Engineer: The target is an EthD family reductase from Actinomycetes, and the site spans helices, strands and a loop. The binder is a nanobody, numbered sequentially rather than by an antibody scheme.

Target: MYDIFVLYQRPEDQEDFDKHYRTVHAPLVEAMPLVREFTWGPVAGAGDGTPYLVARMTYATQDDAERSLSSPEGQAAVADLGSFAGAGVLILNSVRTSTWQR

Starting binder: QVQLQESGGGLVQAGGSLRLSCAASGHTFSLLTVGWFRQAPGKEREFVGAIELADDSTSYADSVKDRFTISRDNAKNTVYLEMNNLKPEDTAVYYCAASRRMGFDTSDERLYDYWGQGTQVTVSS

Analyst: All structures and binding outcomes here are computed predictions, not measurements. Each variant is built on the best design so far, the reference, and compared with it.

Engineer: Should R100Q/F104D be considered a downgrade from the starting binder?

Analyst: Yes, a predicted downgrade. In CDR3, Q100 keeps the backbone hydrogen bond to target I91, but D104 loses the phenylalanine's packing against target Q9 and G88. That loss is a plausible cause, though the substitutions aren't separated.

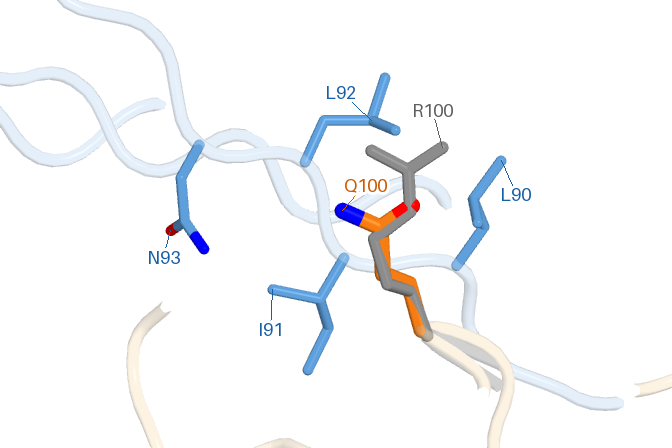
R100Q beside target L90 and I91, with the old side chain gray, the new one orange and target residues blue. Dashes in these pictures mark polar contacts in a single prediction; a bond that most other predictions lack is treated as absent in the text.

Engineer: Rate L31F/A54M as positive, negative or null for affinity.

Analyst: Negative, most likely. In CDR1, F31 meets target L69, V78 and I91, just as leucine does. In CDR2, A54 only grazes target V78, while M54 reaches L81. These contacts don't explain the decline.

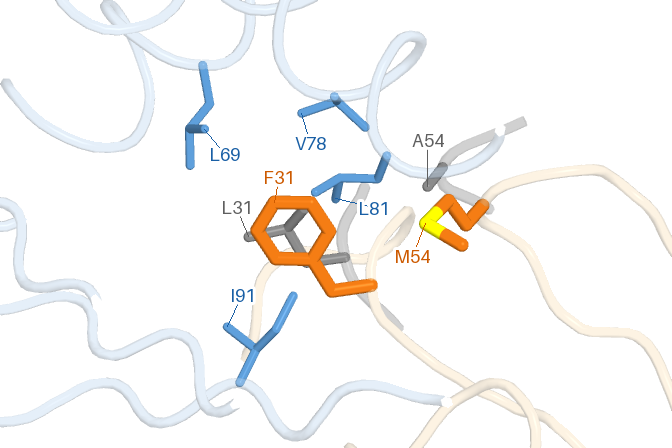
L31F/A54M with target L69, V78, L81 and I91.

Engineer: What is the expected outcome of A54V/F104I?

Analyst: Likely impaired relative to the reference. V54 rests against target V78 and L81, but I104 makes no lasting contact, and binder L31 loses target L69.

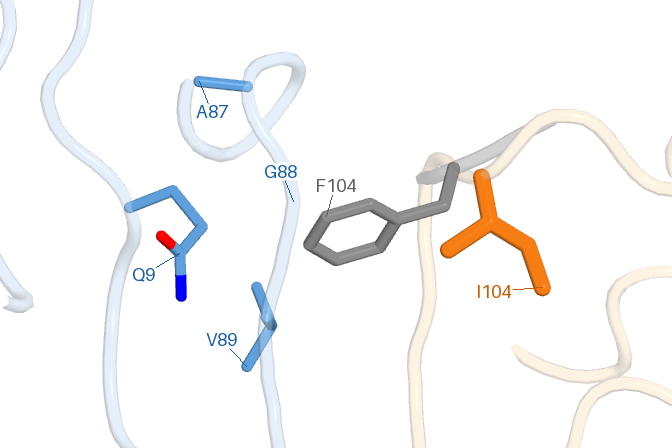
F104I near target Q9 and G88.

Engineer: Is F104I alone bad news for binding?

Analyst: Yes, predicted binding suffers. The packing against target Q9 and G88 disappears again, as does binder L31's contact with target L69. Hydrophobicity alone seems insufficient: a flat ring may lie against glycine's exposed backbone better than a branched chain can.

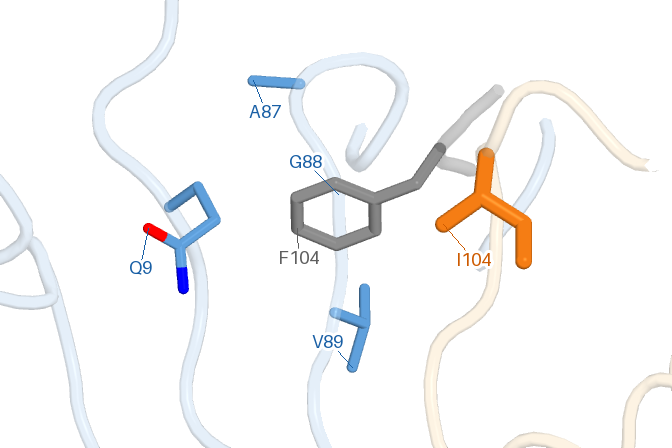
F104I alone, with target Q9, A87, G88 and V89.

Engineer: Is the binder improved by A54W?

Analyst: It appears not; predicted binding hardly changes. Tryptophan trades a faint touch on target V78 for packing against L81, and binder R100 gains packing against target I91. Extra contact brings no clear benefit, so the starting binder remains the reference.

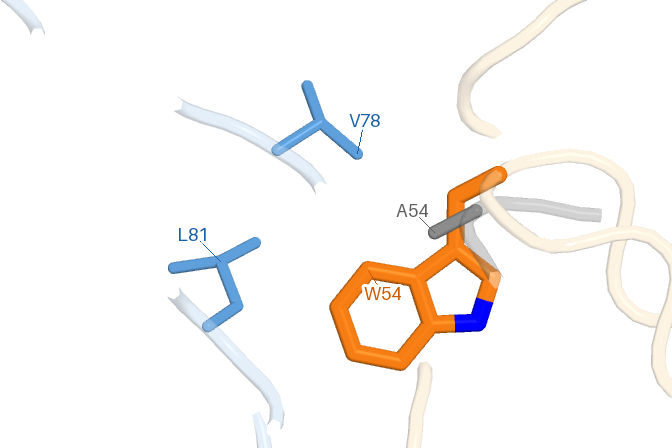
A54W beside target V78 and L81.

Engineer: Would L31E count as a downgrade?

Analyst: Yes, a large predicted downgrade. Leucine sits among target L69, V78 and I91, whereas the glutamate variant cannot be placed reliably. Burying a charge in that hydrophobic patch is probably costly.

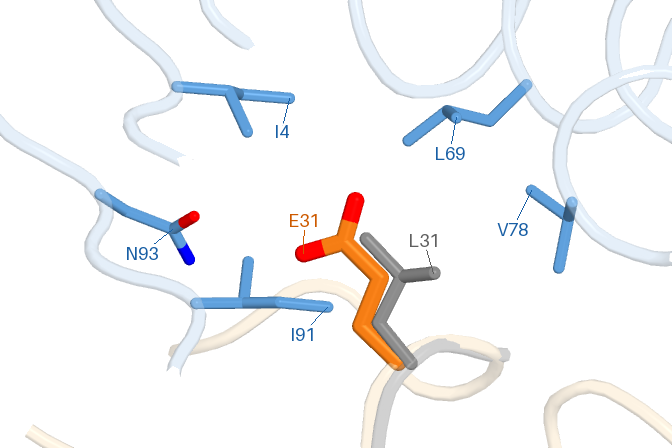
L31E laid onto the earlier design's pose, near target L69, V78 and I91.

Engineer: How does H27N/G103K rate for affinity?

Analyst: Strongly positive, most likely, and it becomes the reference. In CDR1, H27 packs against and hydrogen-bonds to target N93; N27 bonds to Q62 instead. In CDR3, K103 lies against target G86, which glycine only brushes. The pose shifts: binder F29 gains target Y2, E66 and L69, while binder T28 loses L69 and binder L31 loses L69 and V78. Seating the F29 ring may drive the gain, but neither substitution can be credited alone.

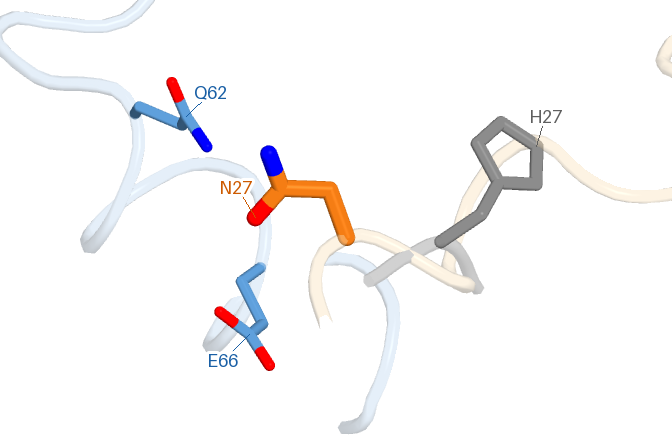
H27N near target Q62 and E66, with the old binder laid onto the new pose.

Engineer: Report the expected outcome of S30R/D55E.

Analyst: Likely much impaired. In CDR1, R30 keeps serine's packing against target I91 and hydrogen bond to N93, adding packing there. In CDR2, E55 firms up a marginal contact with target G82. Binder M102 loses target A85, but the contacts don't readily explain so large a drop.

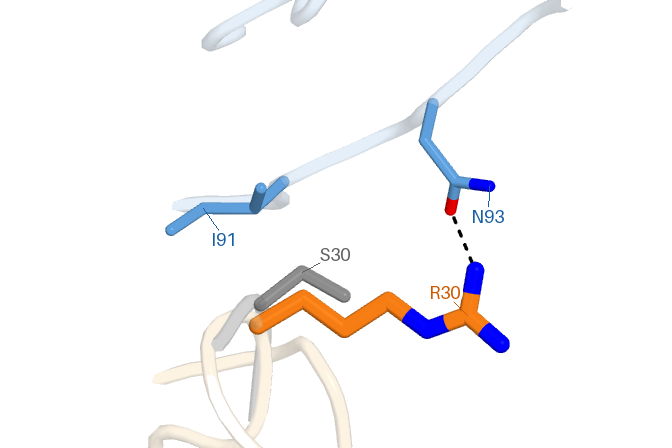
S30R beside target I91 and N93.

Engineer: Frankly, is G26I/S30W bad news?

Analyst: No, the prediction is neutral. In CDR1, G26 skims target E66, and I26 finds no steady partner. W30 lies against target I91 and N93 without serine's hydrogen bond. Binder N27 gains a bond to target S70, and binder R100 gains packing against I91. Gains and losses may cancel, and the reference stands.

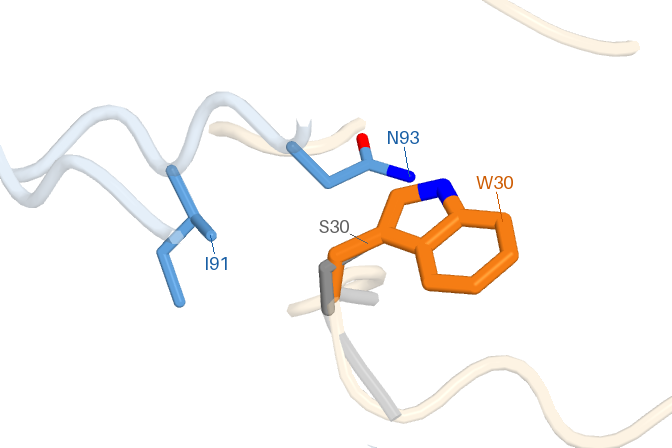
S30W beside target I91 and N93.

Engineer: Does F29V/L32F improve the binder?

Analyst: It appears not; predicted binding worsens sharply. In CDR1, V29 keeps target Y2, E66 and L69 but loses N93, while F32 keeps target I91 and swaps V89 for V78. Binder N27 gains hydrogen bonds to target Y2 and N93, yet binder M102 loses target A85 and V89. Either the missing ring at 29 or added bulk at 32 could disturb the fit.

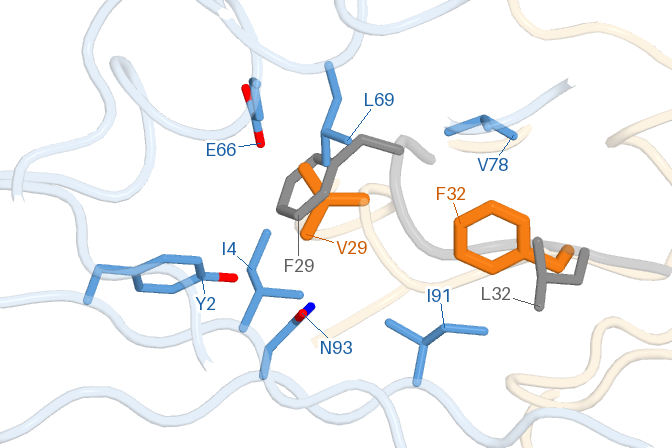
F29V/L32F with target Y2, E66, L69, V78 and I91.

Engineer: Should S30A be considered a downgrade?

Analyst: No, essentially a lateral move in the predictions, so serine stays. Alanine retains the packing against target I91 and drops the hydrogen bond to N93, suggesting that this bond contributes little.

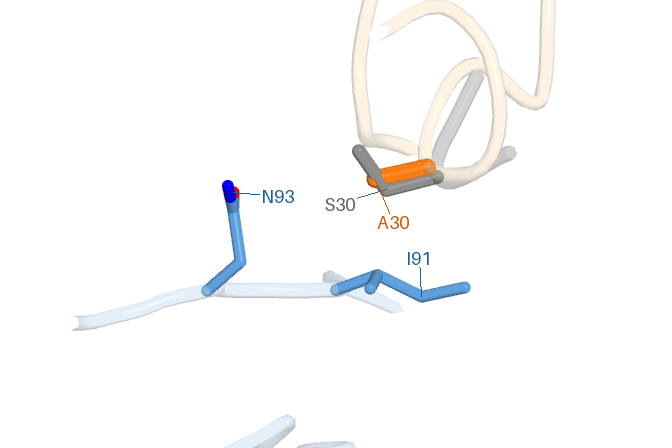
S30A beside target I91 and N93.

Engineer: Is F29Y/S30T positive, negative or null for affinity?

Analyst: Positive, most likely, and both substitutions carry forward. Y29 still lies against target E66 and L69, gives up N93, and hydrogen-bonds to Y2 in place of packing there. T30 keeps target I91 and replaces serine's bond to N93 with packing. The added hydroxyl, the added methyl or both could be responsible.

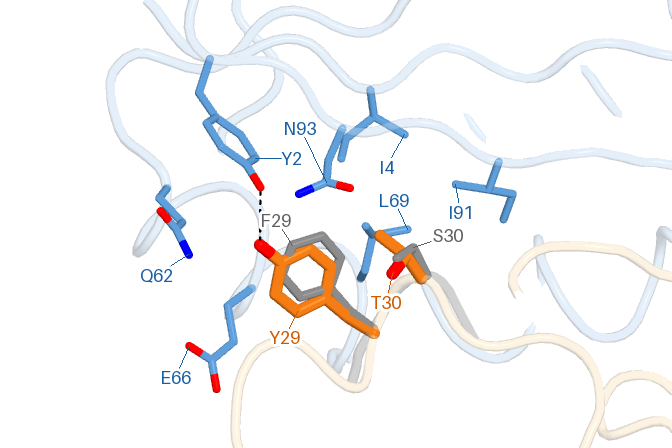
F29Y/S30T with target Y2, E66, L69, I91 and N93.

Engineer: What should we expect from R100L/R101F?

Analyst: Binding is likely severely impaired. In the reference, R100 bonds to the backbone of target I91 and R101 leans on target L90; the variant has no dependable pose. Replacing two charged residues with hydrophobic ones may alter how CDR3 sits, but the cause is unresolved.

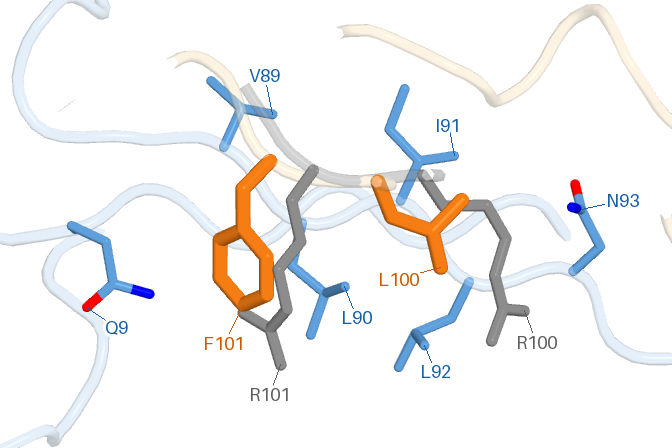
R100L/R101F with target V89, L90 and I91.

Engineer: Is Y29I/T30F bad news for binding?

Analyst: Yes, modelled binding suffers. I29 retains target E66 and L69 but loses the hydrogen bond to Y2. F30 adds target Y2, I4 and L69 to threonine's I91 and N93. Broader packing there may fail to make up for the lost tyrosine.

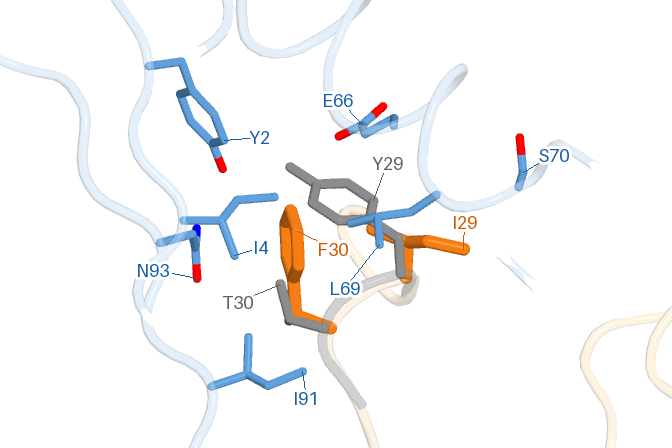
Y29I/T30F with target Y2, I4, E66, L69 and I91.

Engineer: Is the binder improved by T30K?

Analyst: It appears not; predicted binding worsens. Lysine hydrogen-bonds to target N93 but gives up threonine's packing against I91 and N93. As with S30A, nonpolar contact seems to matter more than that bond.

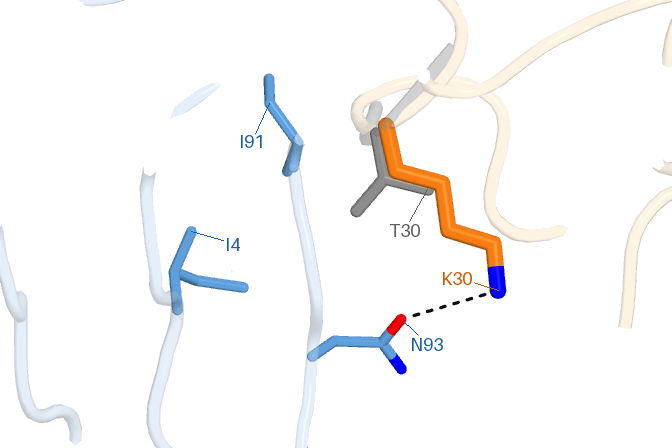
T30K near target I4, I91 and N93.

Engineer: Would R100Y be a downgrade?

Analyst: No, a predicted upgrade, and it becomes the reference. Tyrosine preserves the backbone bond to target I91 and adds packing against it, plausibly because a ring covers that hydrophobic side chain well. Binder T30 gains target I4 and a hydrogen bond to N93, and binder L32 gains target L81, although binder N27 loses its bond to target Q62.

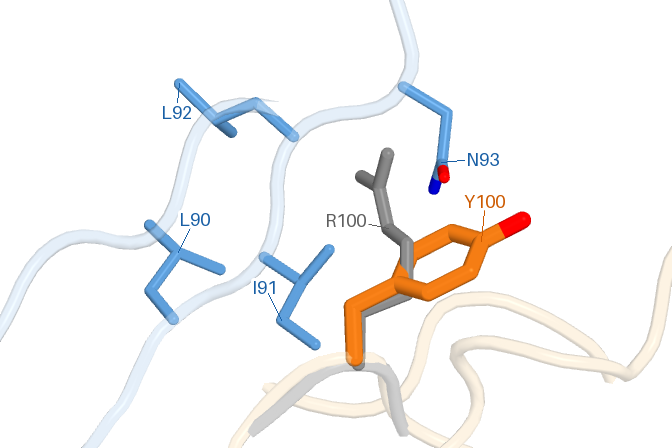
R100Y beside target L90, I91, L92 and N93.

Engineer: Which design is best overall?

Analyst: H27N/F29Y/S30T/R100Y/G103K, with a confidently modelled interface and far better predicted binding than the start.

Its sequence: QVQLQESGGGLVQAGGSLRLSCAASGNTYTLLTVGWFRQAPGKEREFVGAIELADDSTSYADSVKDRFTISRDNAKNTVYLEMNNLKPEDTAVYYCAASYRMKFDTSDERLYDYWGQGTQVTVSS

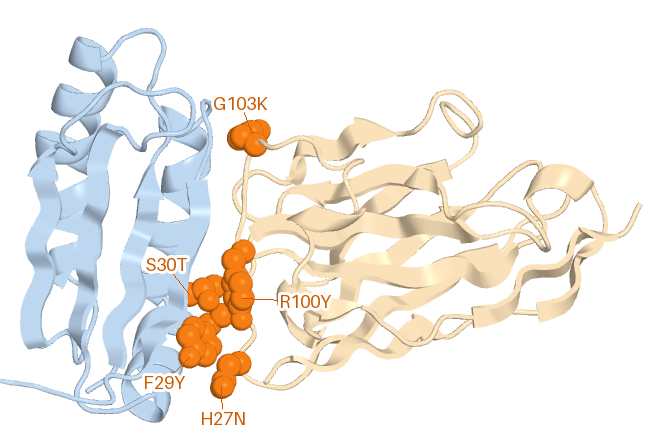
The final complex, with the target pale blue, the binder pale orange and side chains that differ from the start as orange spheres.

Engineer: What does this target want from a binder?

Analyst: The predictions favor CDR3 pairing with the target's strand, through backbone bonds from binder Y100 to I91 and binder M102 to V89. Side chains reinforce this: an aromatic at 100, methionine at 102 against target L81, A85 and V89, and long chains at 101 and 103 against target L90 and G86.

In CDR1, they favor asparagine at 27 beside target Q62, tyrosine at 29 lying on the helix and bonding to target Y2, an uncharged residue such as threonine at 30, and leucine at 32 against target L81, V89 and I91. Several of these preferences rest on paired substitutions or contacts alone.

They disfavor positive charge at 30, losing the ring at 29, and R100L/R101F. In the starting pose they also disfavor glutamate at 31 and losing the ring at 104, although neither position is a main contact in the final one. Enlarging 54 shows no predicted benefit.